An arginine close to the end of the target's final helix is the landmark of this site, with the chain's terminal serine just beyond it. The target is an acyl carrier protein from Dethiosulfovibrio, and the binder is an antibody Fv. All structures are predicted, and each effect comes from comparing computed interfaces rather than from measurement.

Target: MSRADIELKVRQAVATELGMSVEDVPSDGDLETLGADSMNVVDIVMELEDAYGLEVPEEAMEAVKLVSDLTNYVAARVS

Starting design: VH: EVQLVESGGGLVQPGGSLRLSCAASEFDLSRDLMSWVRQAPGKGLEWVSVIDVLGQTNYADSVKGRFTISRDNSKNTLYLQMNSLRAEDTGVYYCARDDFYEGGYWGQGTLVTVSS VL: DIQMTQSPSSLSASVGDRVTITCQASQDIGHNVNWYQQKPGKAPKLLIFDATTLKTGVPSRFSASGSGTDFTFTISSLQPEDIATYYCHQLINMRETFGQGTRLEIK

Predicted complex (target, then binder):
Amino acid sequence: MSRADIELKVRQAVATELGMSVEDVPSDGDLETLGADSMNVVDIVMELEDAYGLEVPEEAMEAVKLVSDLTNYVAARVS
Amino acid sequence: EVQLVESGGGLVQPGGSLRLSCAASEFDLSRDLMSWVRQAPGKGLEWVSVIDVLGQTNYADSVKGRFTISRDNSKNTLYLQMNSLRAEDTGVYYCARDDFYEGGYWGQGTLVTVSS
Amino acid sequence: DIQMTQSPSSLSASVGDRVTITCQASQDIGHNVNWYQQKPGKAPKLLIFDATTLKTGVPSRFSASGSGTDFTFTISSLQPEDIATYYCHQLINMRETFGQGTRLEIK
């Protein structure tokens, strides 16, 4: 699975949760600036956990700020 | 240009401690996967530890429980606290940016010698 | 841990030769392979990431292929400045492994 595939999946999860087009989700976009609240971030993370079979600890979830944070987290764990 | 500068290496007795530092410039190290990699004289590369963008860490089995990776984002600096040092920990220690987009930036390394 | 078995451990070739280095992972790692060059006394330098992608600025004589468990690194026409030790590398589940290295010399 390439990094580009992971980035696209992350951007799609963000877009779906926030009711946006994926084209409007920058790869390094700030989630708060895009309109995400803490519950949106939790829901996005849960979608990615399900898609990739991952567990994201609570303290790591609280550190999420950028779209690219999620991409980088997944990319360091999957093959 | 991206730069990583390691410091804190030196000569230490077995059982001793050292703290290595890696100062980053031209990028924010808190947004990248950062690693320590060591190389014993005349030997190959050996991964030591990694810290990810969200602060999660992992360690090679040979150092787990003795070494701690951390960072100070306000100083843009990565650290490796090394305790209970052994002769086999001797080597050059590199910090590395594991940037999966344009990765592979490494510092010049700092030498750690563990000898009685 | 995922083992990366690199072959050969050393290699001597002439300028202009095609050079091939292989790396075998102990389990399927997809495209999660990087190739590094380390010249004597210097830090390693990334040449190829994501199994096949050439880092910006790396000469086109360097290439790599493979997926799953079997990976190949190639220098199409060896140049004198390519004397170095080459390493394959993987990172999965926040753990990294290097191959043991291939020392390349000019004949």

Numbering is sequential along each chain. At the start, that arginine, target R77, forms a salt bridge with heavy D52, while heavy L54 lies against target A60, A63, V64, D69 and Y73.

## Round 1: light 93

The change is N to G at light position 93, in CDR-L3, where the asparagine's backbone hydrogen-bonds to the backbones of target A76 and R77. The variant is predicted to bind far less well than the starting design. Light G93 keeps the A76 bond but loses R77, although light N32 gains contact with target S79. Glycine's flexibility probably loosens the loop.

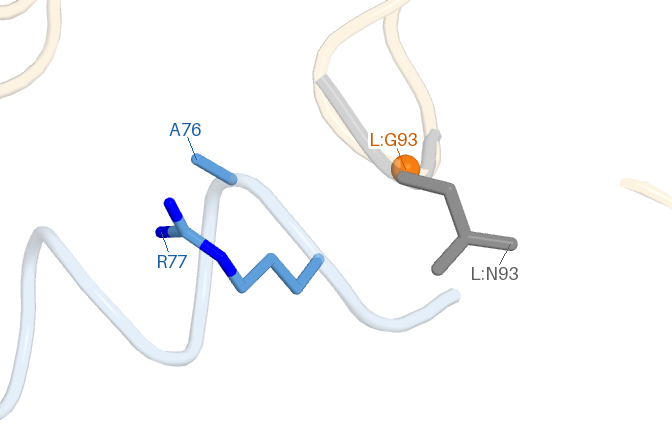
N to G at light 93 beside target A76 and R77, with the old side chain gray, the new one orange and target residues blue. Each close-up shows one of several predicted models, with close polar atoms joined by dashes; the description keeps to bonds found in a majority of the models.

## Round 2: heavy 33 and 101

The changes are L to E at heavy position 33, which rests on target A76, and Y to D at heavy position 101, which rests on target R3. Compared with the working design, the pair shows a large loss of predicted affinity. No reliable pose emerges. A charge beside alanine's methyl group may be costly, but neither change is tested alone.

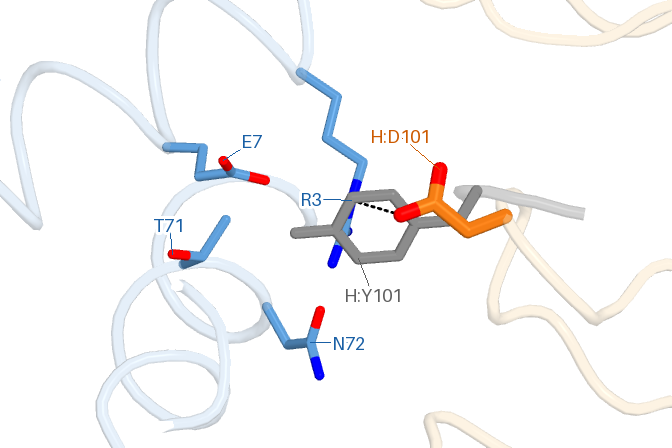
Y to D at heavy 101, with target R3, E7, T71 and N72.

## Round 3: heavy 33 and 101

The residues facing target A76 and R3 now change differently: L to R at heavy position 33 and Y to F at heavy position 101. The modelled hold on the target is much weaker. Placement is again uncertain. Both rounds replace a nonpolar leucine with a charge and remove the tyrosine hydroxyl, so either could be responsible.

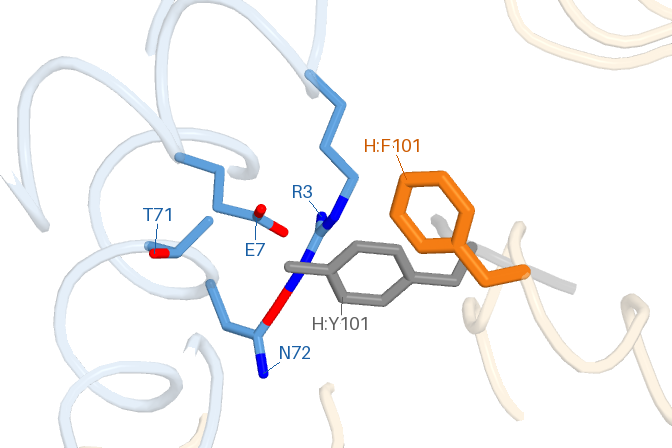
Y to F at heavy 101, laid onto the earlier design's pose, with target R3, E7, T71 and N72.

## Round 4: light 30 and 32

In CDR-L1, the changes are G to I at light position 30, which grazes target S79, and N to S at light position 32, which hydrogen-bonds to the target V78 backbone. Together they raise predicted affinity, and this becomes the working design.

Light S32 only brushes V78 and S79, but light I30 makes a backbone hydrogen bond to S79. Light H31 also pairs with the S79 backbone and contacts target M1. The loop seems to fit the target's chain ends better, though the credit cannot be divided.

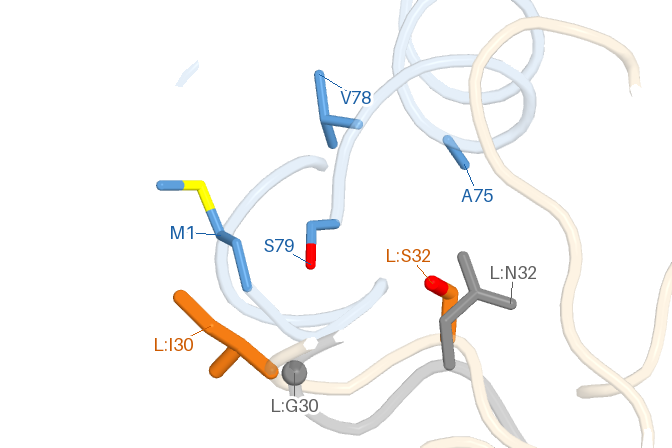
G to I at light 30 and N to S at light 32, with target M1, A75, V78 and S79.

## Round 5: light 32 and 94

The changes are S to M at light position 32, at the fringe of target V78 and S79, and M to Y at light position 94, which bonds backbone to backbone with target A76 and lies against R77. This binder falls far short of the working design in predicted binding. It has no dependable pose. Both side chains grow, so crowding is plausible.

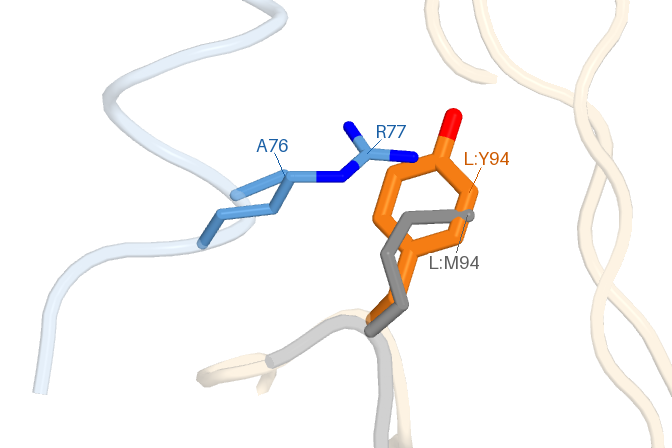
M to Y at light 94, with target A76 and R77.

## Round 6: heavy 31 and light 29

The changes are R to Q at heavy position 31 and I to V at light position 29. The arginine forms a salt bridge with target D69, lies on L66 and sits near the like charge of K65, while the isoleucine grazes target S79. Relative to the working design, predicted affinity drops sharply. The pose is unresolved. Glutamine cannot form the salt bridge, though the valine may also disturb its own loop.

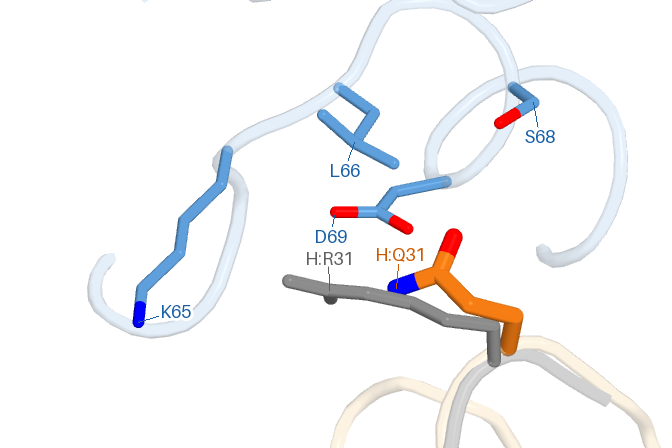
R to Q at heavy 31, laid onto the earlier design's pose, with target K65, L66, S68 and D69.

## Round 7: heavy 31 and 101

The changes are R to K at heavy position 31, the partner of target D69 and L66, and Y to S at heavy position 101, against target R3. The variant's computed grip is much weaker.

Heavy K31 loses the salt bridge and only skims target L66 and N72, and heavy S101 hardly reaches R3. Light M94 gains packing on target A76, but light H31 loses its S79 bond. Charge alone apparently does not reproduce arginine's reach, although the lost aromatic ring may matter too.

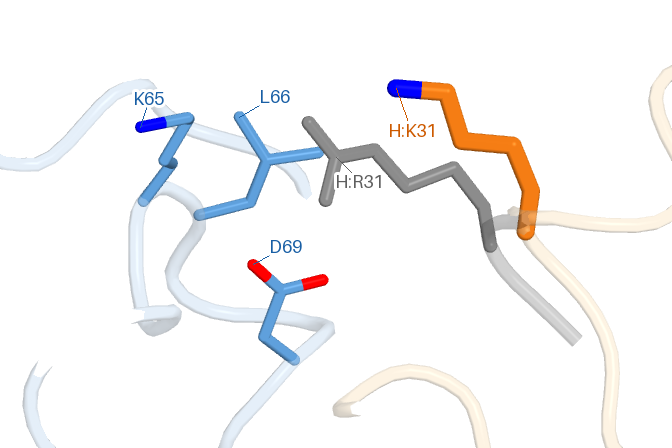
R to K at heavy 31, with target K65, L66 and D69.

## Round 8: heavy 53 and light 94

The changes are V to L at heavy position 53, against target D69 and N72, and M to W at light position 94, against target A76 and R77. They lower predicted affinity steeply. The model cannot settle on a pose. As in round 5, a rigid ring may fit poorly where flexible methionine sat, but the longer leucine is also a suspect.

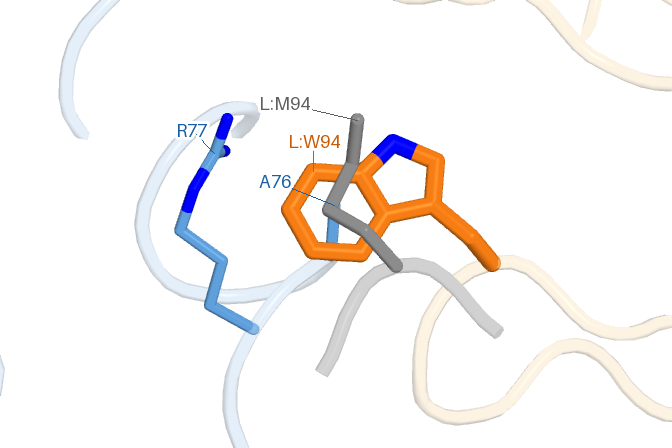
M to W at light 94, with target A76 and R77.

## Round 9: heavy 53

The change is V to P at heavy position 53, in CDR-H2, where valine contacts target D69 and N72. This binder is predicted to outperform the working design and replaces it.

Proline keeps those contacts, and light M94 gains packing on target A76, while light I30 and H31 lose their hydrogen bonds to target S79. The contacts do not clearly explain the gain. Proline may stiffen the loop in a suitable shape.

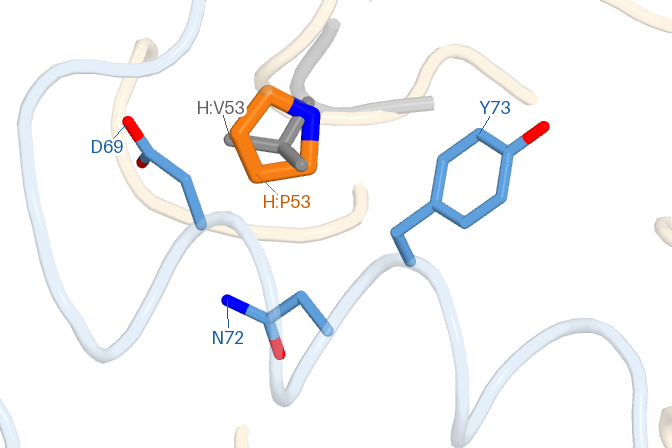
V to P at heavy 53, with target D69, N72 and Y73.

## Round 10: light 50

The change is D to S at light position 50, in CDR-L2. The aspartate touches target S2 and hydrogen-bonds to the R3 backbone. Against the working design, the variant loses predicted affinity. Serine makes no lasting contact. A carboxylate likely suits the free backbone NH groups at the start of a helix better than a short hydroxyl does.

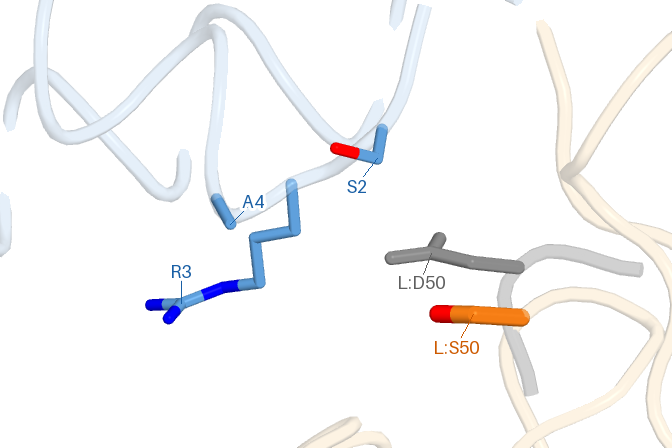
D to S at light 50, with target S2, R3 and A4.

## Round 11: heavy 32 and light 28

The changes are D to Q at heavy position 32, which grazes target N72, and D to E at light position 28, which has no steady contact. The predicted hold is stronger, and both are carried forward.

Heavy Q32 still only grazes N72, and light E28 just reaches target S79. However, light I30 and H31 recover their bonds to S79, and I30 packs against it. The benefit may be indirect, through the seating of CDR-L1.

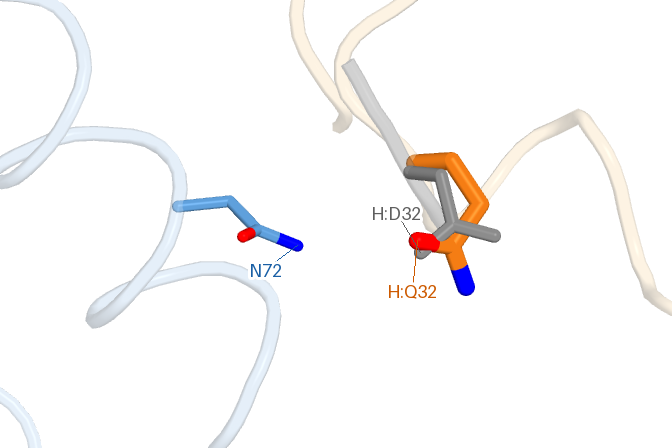
D to Q at heavy 32, with target N72.

## Round 12: heavy 54 and 99

The changes are L to P at heavy position 54, which covers target A60, A63, V64, D69 and Y73, and D to S at heavy position 99, which brushes target R3. The pair greatly reduces predicted affinity.

Heavy P54 misses V64 and D69, heavy P53 leaves D69 and N72, and heavy S99 has no steady partner. New contacts from heavy Q56 to target R77 and heavy F100 to target A75 and A76 do not compensate. Proline is probably too short for this largely hydrophobic patch, though its effect is not isolated.

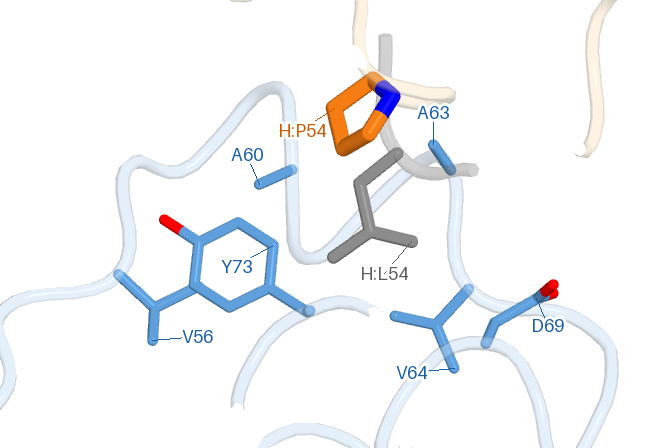
L to P at heavy 54, with target V56, A60, A63, V64, D69 and Y73.

## Round 13: heavy 100 and light 93

The changes are F to H at heavy position 100, against target R3, and N to Y at light position 93, backbone-bonded to target A76 and R77. The variant is predicted to bind far more weakly than the working design.

Heavy H100 loses steady contact, and light D50 stops packing on R3. Light Y93 keeps its backbone bonds, so any cost there would lie elsewhere, perhaps in its bulk.

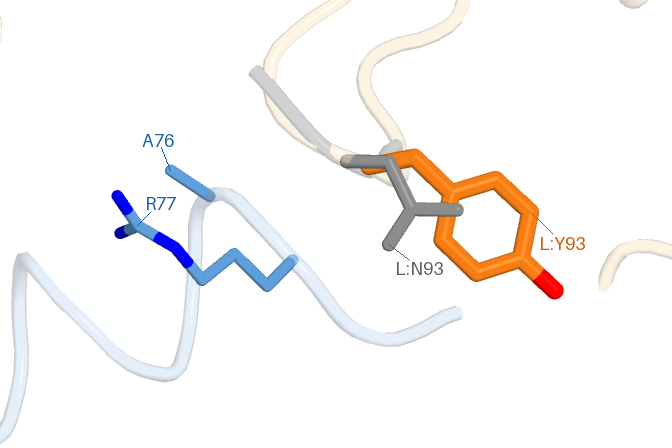
N to Y at light 93, with target A76 and R77.

## Round 14: light 28 and 30

The changes are E to N at light position 28, which skims target S79, and I to L at light position 30, which packs against and hydrogen-bonds to it. Computed affinity falls below that of the working design.

Light N28 loses contact, and light L30 keeps only the packing. Light H31 lets go of target M1, S2 and S79. Isoleucine's branching near the backbone may help position this loop, though position 28 could contribute.

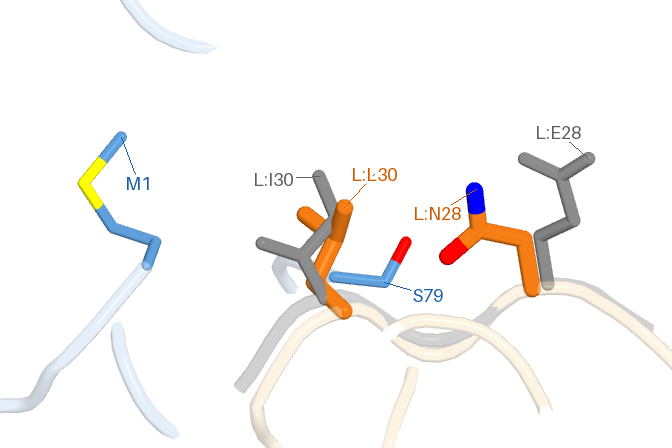
E to N at light 28 and I to L at light 30, with target M1 and S79.

## Round 15: heavy 31 and 33

The changes are R to K at heavy position 31, which engages target L66, D69 and N72, and L to Y at heavy position 33, on target A76. The modelled hold is far weaker.

Heavy K31 retains only L66. Heavy Y33 still meets A76, but light M94 stops packing there and heavy P53 leaves D69. Lysine again misses the salt bridge, and tyrosine may crowd its neighbors.

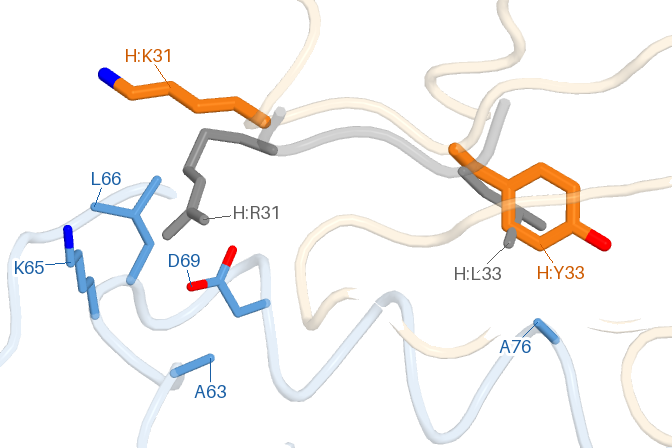
R to K at heavy 31 and L to Y at heavy 33, with target A63, K65, L66, D69 and A76.

## Round 16: heavy 100

The change is F to M at heavy position 100, in CDR-H3, where the ring lies on target R3. It leaves predicted affinity about the same, and the working design stands. Methionine has no steady contact, so the ring's packing seems to add little. That shifts suspicion in round 13 toward light Y93, without clearing histidine.

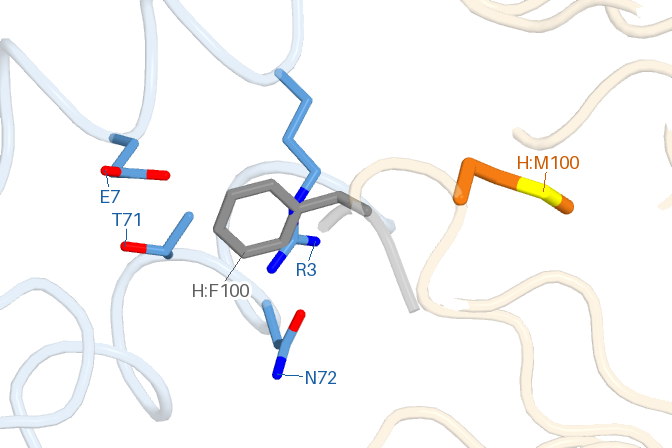
F to M at heavy 100, with target R3, E7, T71 and N72.

## Round 17: heavy 100

The change is F to Y at heavy position 100, again facing target R3. This binder roughly matches the working design in predicted binding, and phenylalanine stays. Tyrosine keeps the R3 contact, and its hydroxyl brings no evident benefit.

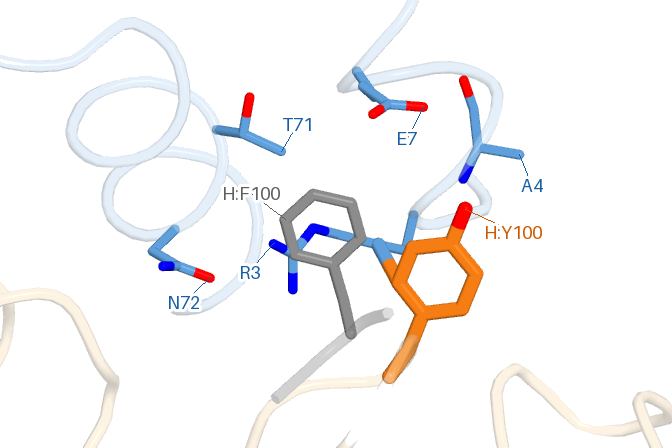
F to Y at heavy 100, with target R3, A4, E7, T71 and N72.

## The resulting design

The best design comes from round 11 and is predicted, with a confident interface, to bind far better than the start. It carries heavy Q32 and P53 and light E28, I30 and S32.

Final design: VH: EVQLVESGGGLVQPGGSLRLSCAASEFDLSRQLMSWVRQAPGKGLEWVSVIDPLGQTNYADSVKGRFTISRDNSKNTLYLQMNSLRAEDTGVYYCARDDFYEGGYWGQGTLVTVSS VL: DIQMTQSPSSLSASVGDRVTITCQASQEIIHSVNWYQQKPGKAPKLLIFDATTLKTGVPSRFSASGSGTDFTFTISSLQPEDIATYYCHQLINMRETFGQGTRLEIK

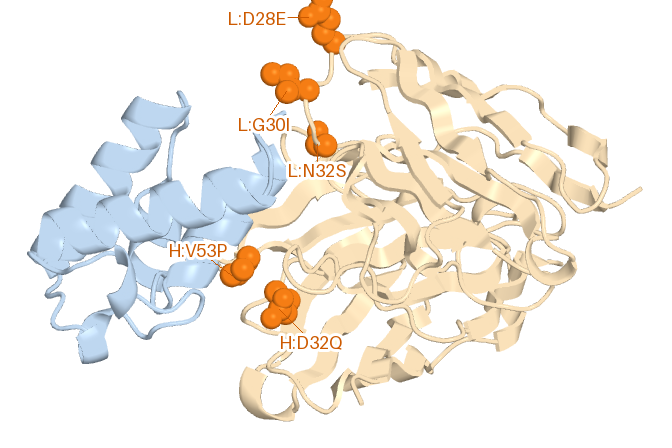
The whole final complex, with the target pale blue, the binder pale orange and side chains that differ from the start as orange spheres.

## What the target wants

The predictions favor a heavy chain that covers the surface around target D69. Heavy R31 supplies the salt bridge, compact P53 sits alongside, and L54 fills the hydrophobic patch. Heavy L33 meets target A76, D52 pairs with target R77, and Y101 hydrogen-bonds to target E7 in the final model. Heavy 100 accepts F, M or Y.

On the light chain, they favor backbone hydrogen bonds to the target's C-terminal residues: N93 and M94 at A76 and R77, and I30, H31 and small S32 at S79. Light D50 provides a carboxylate for the start of the target's first helix.

The clearest substitutions to avoid are glycine at light 93 and serine at light 50. Paired changes also argue, less directly, against replacing heavy R31 or Y101, shortening heavy L54, placing charge or bulk at heavy 33, and putting aromatic rings at light 93 or 94.